Side-chain swaps in a nanobody against PqqD

The target was coenzyme PQQ synthesis protein D (PqqD) from Actinomycetes. Its site was a mostly helical surface, rich in alanine and threonine, with scattered charges and a neighboring strand and loop.

Target sequence: MLQLRDGVQRVTTAGSALLFDTRSGGYFTLNPTAATVLDTLAETGDPGSAAARLAATYGIDAARATADVTALTIRMTELHLVEDR

Starting nanobody sequence: EVKLVESGGGLVQPGGSLRLSCAASGRNLSDFIMGWYRQTPGKQRDLVAGISSRDYTLYGDSVKGRFTISRDNTKNTVYLQMNSLKPEDTAVYYCAAIDLDHDGNDFITYWGQGTQVTVSS

Predicted complex (target, then binder):
Amino acid sequence: MLQLRDGVQRVTTAGSALLFDTRSGGYFTLNPTAATVLDTLAETGDPGSAAARLAATYGIDAARATADVTALTIRMTELHLVEDR
Amino acid sequence: EVKLVESGGGLVQPGGSLRLSCAASGRNLSDFIMGWYRQTPGKQRDLVAGISSRDYTLYGDSVKGRFTISRDNTKNTVYLQMNSLKPEDTAVYYCAAIDLDHDGNDFITYWGQGTQVTVSS
Repeated sequence: MLQLRDGVQRVTTAGSALLFDTRSGGYFTLNPTAATVLDTLAETGDPGSAAARLAATYGIDAARATADVTALTIRMTELHLVEDR
Repeated sequence: EVKLVESGGGLVQPGGSLRLSCAASGRNLSDFIMGWYRQTPGKQRDLVAGISSRDYTLYGDSVKGRFTISRDNTKNTVYLQMNSLKPEDTAVYYCAAIDLDHDGNDFITYWGQGTQVTVSS
């Protein structure tokens, strides 16, 4: 299951959200699609469910939704904000 | 703009191995997250494997431990090594290049035309 790493907080500012790493001071802005992916992967651990929710919620093409899930997951992992537990 | 051409698909027996290649032209692979996806008729494309320009990888659960994604930036090519193949791996496999730095809130994804992999006795 994909989870935030220890020391990373989700912070809401002015109607948007970001992940804040308290150890490094680093940021990752969570737009609505990124937040949906993070939440669905944390709930289900299933990239297919995340892609389906994106497509349904935002009316985007299923293949594009699948690619977006890949990109967001890799990017958050690369920035050391999440880990697979 | 980038053009992606997959190759290396074919017919293979269960337990066998196959290596897919995705050659890119037009732009460097270092600009993208690269991925392999697969699709069976009537279903959505599923993630098989992804790799960032910094070599962080992500695998679909059904292929972990059996498939390996890699890239060769000098050949502008991404590979998928597929071992211990099973009949359920039968699909059209697509290469994708995902451009994270495109304007707006949407990523831009370029797709290849696909290569068929068939795992059968």

Every structure and binding effect described here was computed, not measured. Residues are numbered sequentially along each chain, without an antibody numbering scheme.

At the start, the nanobody's framework lay against the target from Ala62 to Thr70, while its variable loops, CDR1, CDR2 and CDR3, reached along the helical surface to target Glu78 and beyond. Each design was built on and compared with the best one so far, called the reference.

The first design swapped His102 to Glu and Gly104 to Thr in CDR3, where neither original residue had steady contact with the target. The pair was evaluated for its effect on binding, and the prediction was favorable. Glu102 formed a salt bridge with target Arg75, while Thr104 only grazed target Asn31. The new charge pair was a plausible explanation, but neither swap was tested alone. Both were carried forward.

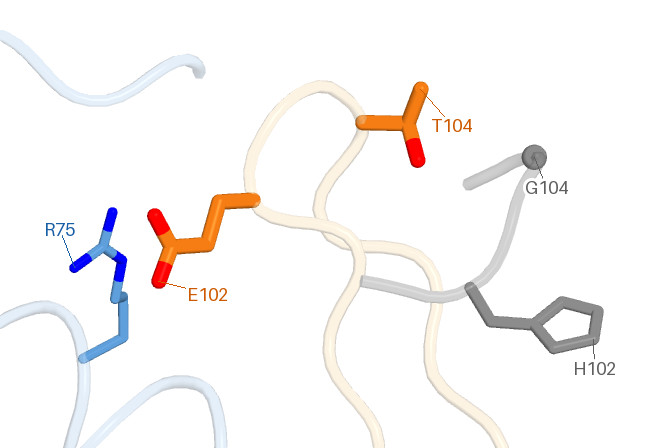
His102 to Glu and Gly104 to Thr near target Arg75, with the old binder laid onto the new pose, old side chains in gray, new ones in orange and target residues in blue. Dashes in these pictures mark polar contacts in a single prediction; some don't hold up in repeat predictions, and the text doesn't count them.

The next design changed Arg54 to Tyr in CDR2. The arginine had made a salt bridge with target Glu78, close to the like charge of target Arg75. Basically, the swap pushed predicted binding far downward, and it was dropped. No reliable pose emerged. Losing the salt bridge may have mattered in this reference, as may placing another ring near binder Tyr56.

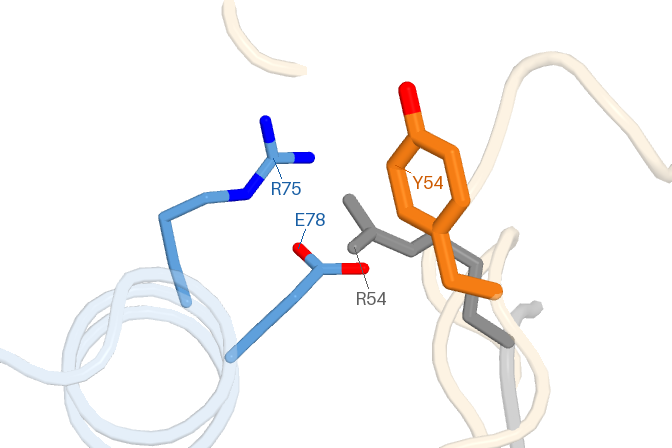
Arg54 to Tyr, with target Arg75 and Glu78.

In CDR3, Asn105 to Leu replaced a residue that rested on target Phe28 and hydrogen bonded to the backbone of target Thr29. Relative to the reference, the swap was predicted to strongly disfavor complex formation, and it was set aside. The binder could not be placed with confidence. Leucine is similar in size, but its side chain cannot hydrogen bond, so it probably suited the target's strand poorly.

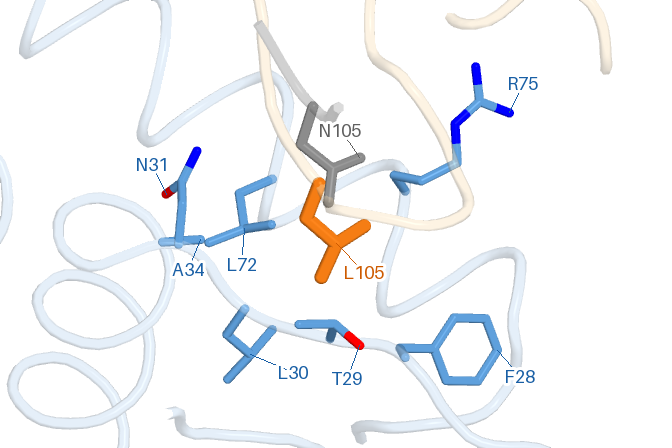
Asn105 to Leu, with target residues including Phe28, Thr29 and Asn31.

Binder Ser52, in CDR2, hydrogen bonded to target Glu78. Under the Ser52 to Leu variant, interaction with the target was expected to be heavily disfavored. Its pose was uncertain, but leucine removed the hydroxyl and added greasy bulk beside a charged group, and either could have hurt. Serine stayed.

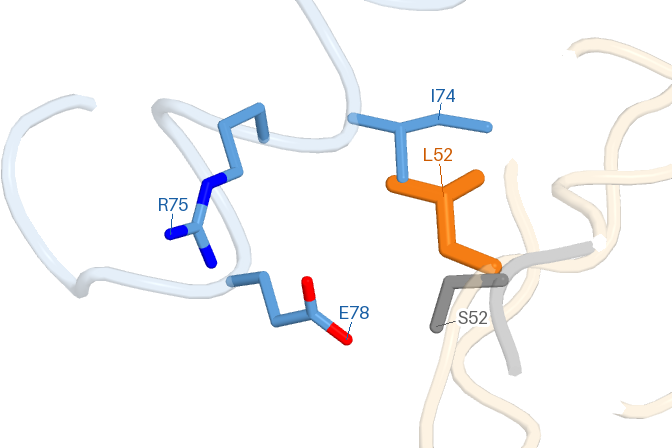
Ser52 to Leu, laid onto the earlier design's pose, with target Ile74, Arg75 and Glu78.

Further along CDR2, Tyr56 to Thr replaced a ring that leaned on target Glu78. The swap was assessed for its effect on binding, and the computed call was favorable. Thr56 touched target Ile74, Thr77 and Glu78 and hydrogen bonded to that glutamate, while binder Leu58 gained contact with target Thr70. The shorter side chain probably let the loop settle closer, with its hydroxyl within reach of the carboxylate. This design became the reference.

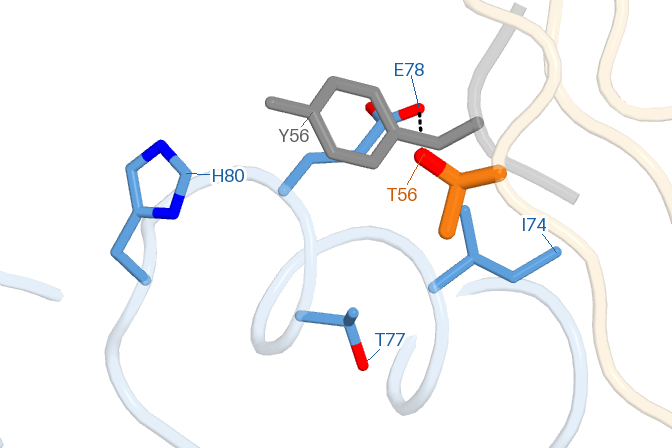
Tyr56 to Thr, with target Ile74, Thr77, Glu78 and His80.

Ile98 to Val shortened a CDR3 side chain that sat against target Ala67 and Thr70. In essence, the swap moved predicted binding neither up nor down. Valine touched target Ala67 and Ala71, and binder Thr109 lost its contact with Ala67. The smaller branched residue apparently covered this patch about as well, and isoleucine was retained.

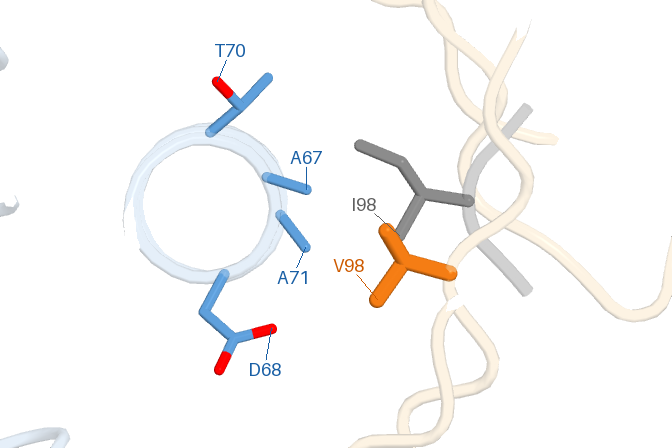
Ile98 to Val, with target Ala67, Asp68, Thr70 and Ala71.

Ile51 to Leu altered a CDR2 residue that only brushed target Ile74. Compared with the reference, it seemed to leave modelled complex formation unaffected. Leucine brushed the same residue, and a new hydrogen bond from binder Asn105 to target Arg75 brought no evident gain. So marginal a contact probably had little to gain or lose from a change in branching. The reference stood.

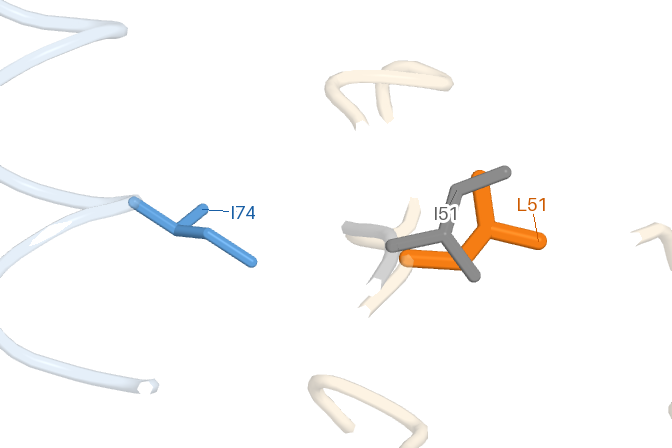
Ile51 to Leu, with target Ile74.

Another design combined Ser52 to Leu with Arg54 to Asn. Both original residues met target Glu78, the serine by a hydrogen bond and the arginine by packing. Under this variant, interaction was predicted to be strongly disfavored, and neither swap was kept. No dependable pose was found. Leu52 had already fared badly alone, so it may have sufficed, and the effect of Asn54 remained unknown.

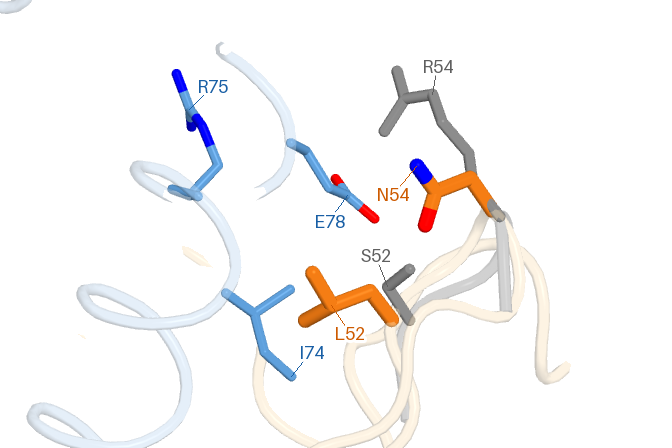
Ser52 to Leu and Arg54 to Asn, laid onto the earlier design's pose, with target Ile74, Arg75 and Glu78.

Ser52 to Asp exchanged the hydroxyl that bonded to target Glu78 for a carboxylate. When its effect on binding was evaluated, the prediction was highly unfavorable. The pose was unresolved, but a charged aspartate cannot donate serine's hydrogen bond and would likely have repelled the glutamate. Being small and polar was apparently not enough, and serine remained.

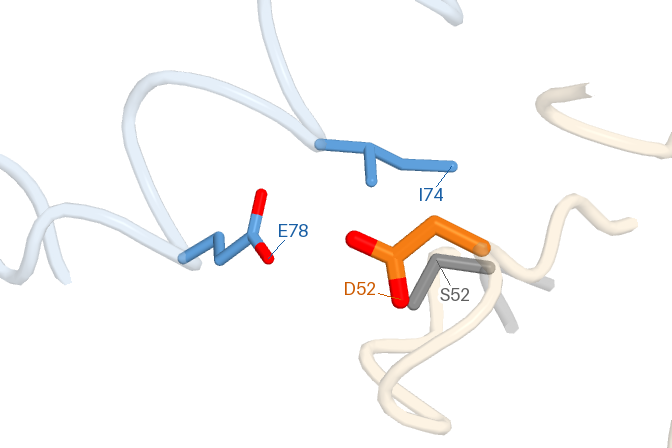
Ser52 to Asp, with target Ile74 and Glu78.

In CDR1, Ile33 to Phe changed a residue nestled against target Ala71 and Ile74. Put simply, the swap drove expected binding sharply downward, and it was discarded. There was no trustworthy pose to inspect. Both side chains are hydrophobic, so the likely trouble was shape, with a rigid ring too large for the space against the helix.

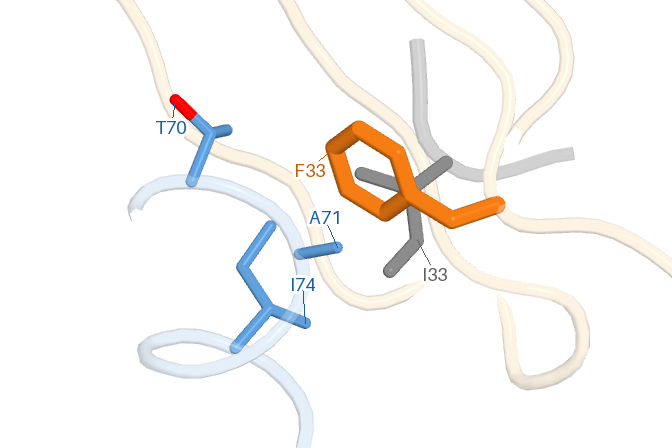
Ile33 to Phe, with target Thr70, Ala71 and Ile74.

Arg54 to Tyr was then tried on the reference carrying Thr56, in which the arginine lay against target Glu78 without a salt bridge. Relative to that reference, the swap appeared to leave predicted complex formation unchanged, and it was not adopted. Tyrosine lay against Glu78 too. The contrast with its earlier result suggested that context mattered: this time there was no salt bridge to lose and no ring at binder position 56.

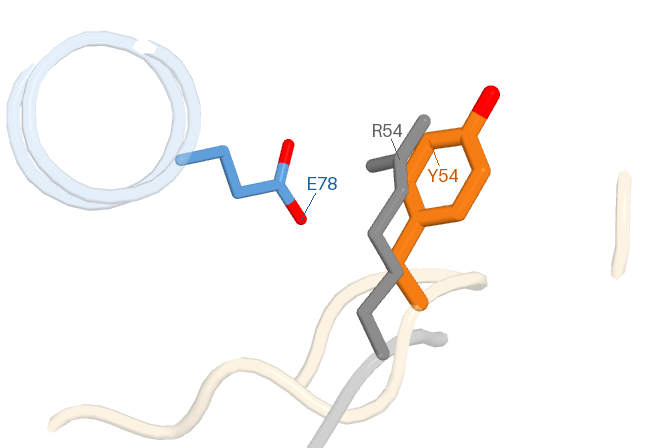
Arg54 to Tyr, with target Glu78.

Asn28 to Thr in CDR1 came together with Thr56 to Tyr. Binder Asn28 had no lasting target contact, whereas Thr56 touched target Ile74, Thr77 and Glu78 and hydrogen bonded to the last. Under this variant, interaction was expected to be disfavored. Thr28 also made no steady contact, and Tyr56 touched only target Thr77. Binder Leu58 lost target Thr70, and binder Lys64 lost a salt bridge to target Asp84. The earlier single swap at position 56 pointed to tyrosine as the likely cause. Neither change was kept.

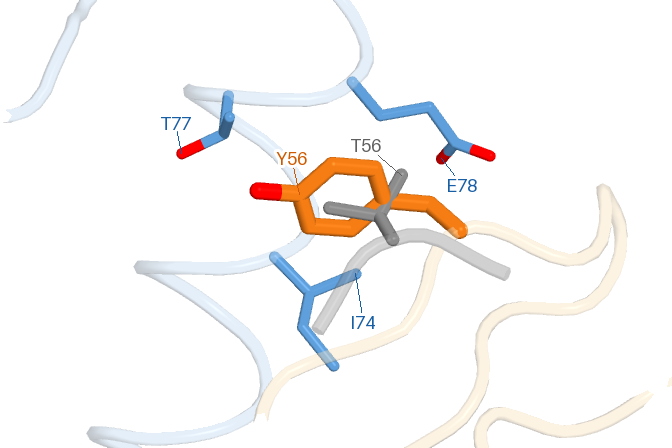
Thr56 to Tyr, with target Ile74, Thr77 and Glu78.

Leu58 to Tyr replaced a CDR2 side chain lying across target Thr70, Thr73 and Ile74. Its effect on binding was evaluated, and the computed verdict was very unfavorable. Tyrosine kept target Thr73 and Ile74 and reached target Pro47, but gave up Thr70. The longer ring probably fitted the helix less snugly than leucine, which stayed.

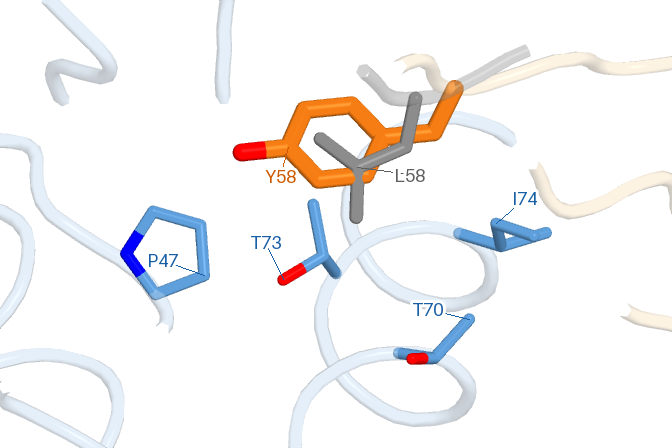
Leu58 to Tyr, with target Pro47, Thr70, Thr73 and Ile74.

Ser52 to His again varied the serine that bonded to target Glu78. Basically, this pushed predicted binding downward. Histidine preserved the hydrogen bond and pressed on target Ile74 and Glu78, but binder Arg54 lost its packing against Glu78 and binder Thr56 lost its hydrogen bond there. The larger residue seemed to make its contacts at its neighbors' expense, and the reference was unchanged.

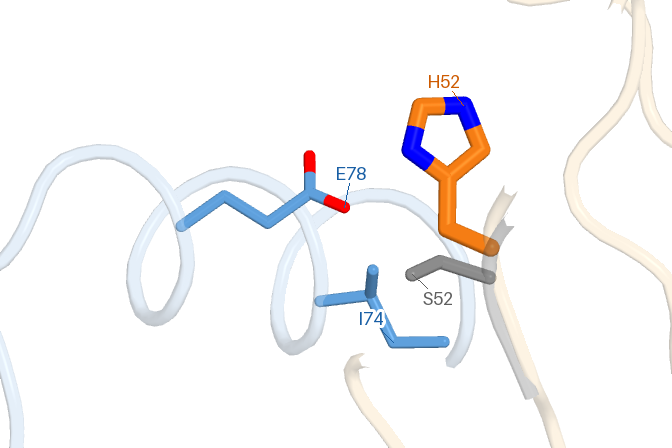
Ser52 to His, with target Ile74 and Glu78.

Gly50 to Val added a side chain where CDR2 just skimmed target Thr70 and Ile74. Against the reference, the swap was predicted to greatly disfavor complex formation. Valine packed against both residues, but binder Thr56, Leu58 and Lys64 lost their respective contacts with target Thr77, Thr70 and Asp84. It may have acted as a wedge where glycine allowed a close approach. Glycine was kept.

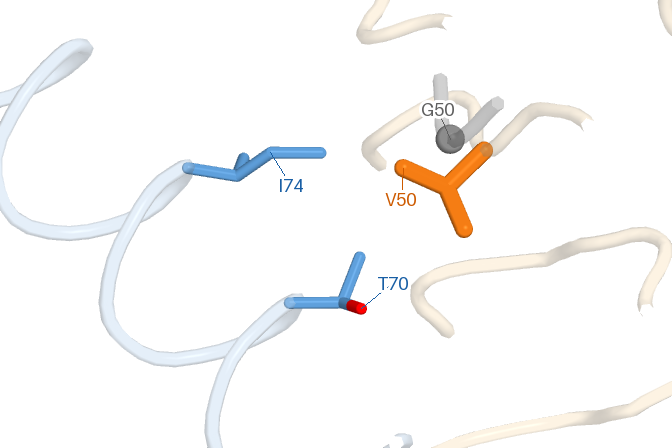
Gly50 to Val, with target Thr70 and Ile74.

Ser52 to Arg was paired with Ile98 to Trp, changing both the hydrogen bond donor to target Glu78 and the residue resting on target Ala67 and Thr70. Under this variant, modelled interaction was severely disfavored, and both swaps were dropped. No convincing pose resulted. Either large side chain could have crowded the helix, and their effects could not be separated.

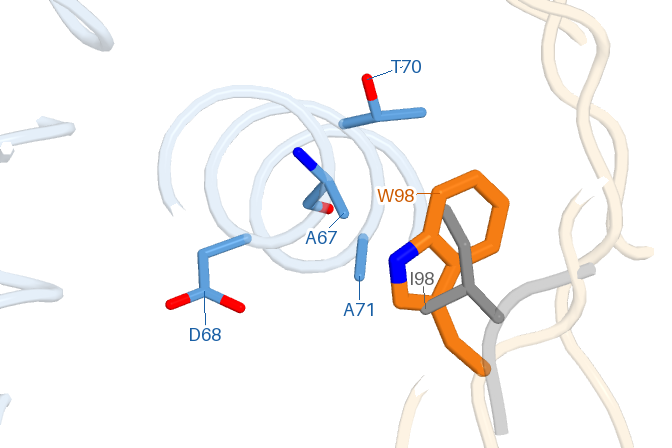
Ile98 to Trp, with target Ala67, Asp68, Thr70 and Ala71.

Ile98 to Leu moved the branch point of the side chain touching target Ala67 and Thr70. The swap was assessed for binding, and the prediction was unfavorable, so isoleucine remained. Leucine touched target Ala67 and Ala71, just as the tolerated valine had, so the contacts did not explain the loss. The position may have preferred branching next to the backbone, which isoleucine and valine share.

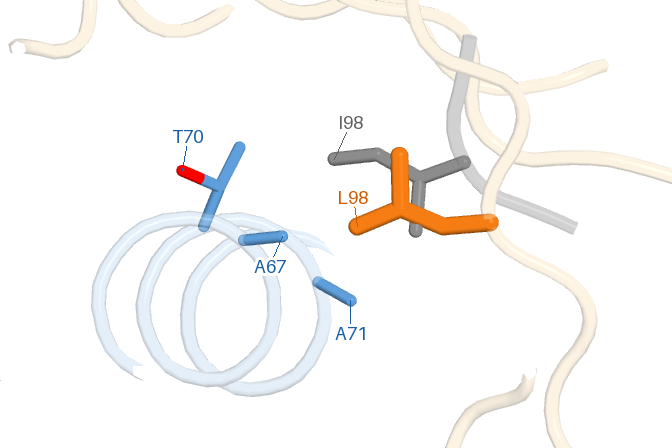
Ile98 to Leu, with target Ala67, Thr70 and Ala71.

Phe107 to Arg replaced a CDR3 ring that lay on target Asp68, Ala71 and Leu72. In short, the swap pushed predicted binding far upward. On the target, arginine kept contact with Leu72, formed a salt bridge with Asp68, and made a hydrogen bond to Thr33 and a backbone hydrogen bond with Arg64. Binder Leu100 also gained target Ala71, and binder Asp103 gained a backbone hydrogen bond with target Thr29. Giving the aspartate a charged partner probably helped outweigh the like charge of target Arg64 and the contacts lost by binder Thr56 and Lys64 with target Thr77 and Asp84. The swap was kept.

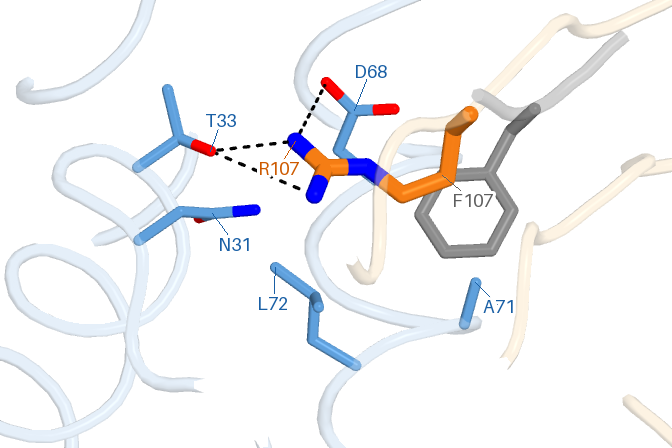
Phe107 to Arg, with target Asn31, Thr33, Asp68, Ala71 and Leu72.

That design was the best overall, carrying His102 to Glu, Gly104 to Thr, Tyr56 to Thr and Phe107 to Arg. It was predicted to bind far better than the start, and its interface was modelled with confidence.

Final nanobody sequence: EVKLVESGGGLVQPGGSLRLSCAASGRNLSDFIMGWYRQTPGKQRDLVAGISSRDTTLYGDSVKGRFTISRDNTKNTVYLQMNSLKPEDTAVYYCAAIDLDEDTNDRITYWGQGTQVTVSS

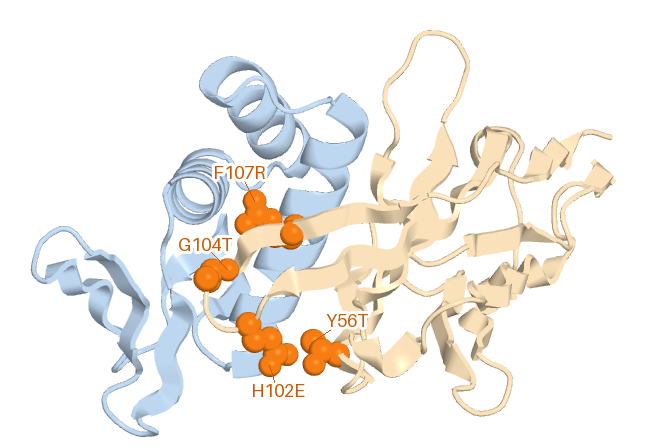
The whole final complex, with the target in pale blue, the binder in pale orange and side chains that differ from the start as orange spheres.

Taken together, the predictions favored a compact hydrophobic center with polar partners around it. Binder Ile33, Leu58, Leu100 and Ile98, for which valine also served, covered the target's helical face around Ala67, Thr70, Ala71 and Ile74, alongside the unvaried framework residues Tyr37, Leu47 and Trp111. Around that center, they favored small hydroxyl side chains at binder positions 52 and 56 for target Glu78, arginine at 107 for target Asp68, and asparagine at 105 for the backbone of target Thr29. Binder Glu102, facing target Arg75, was favored in combination with Thr104, while tolerance at binder position 54 depended on its surroundings.

The predictions argued against filling the space at binder Gly50, placing aromatic rings at 33, 56 or 58, using leucine at 98 or 105, and putting a larger or acidic residue at 52. Against this helix, they favored side chains modest enough to let their neighbors reach the target too.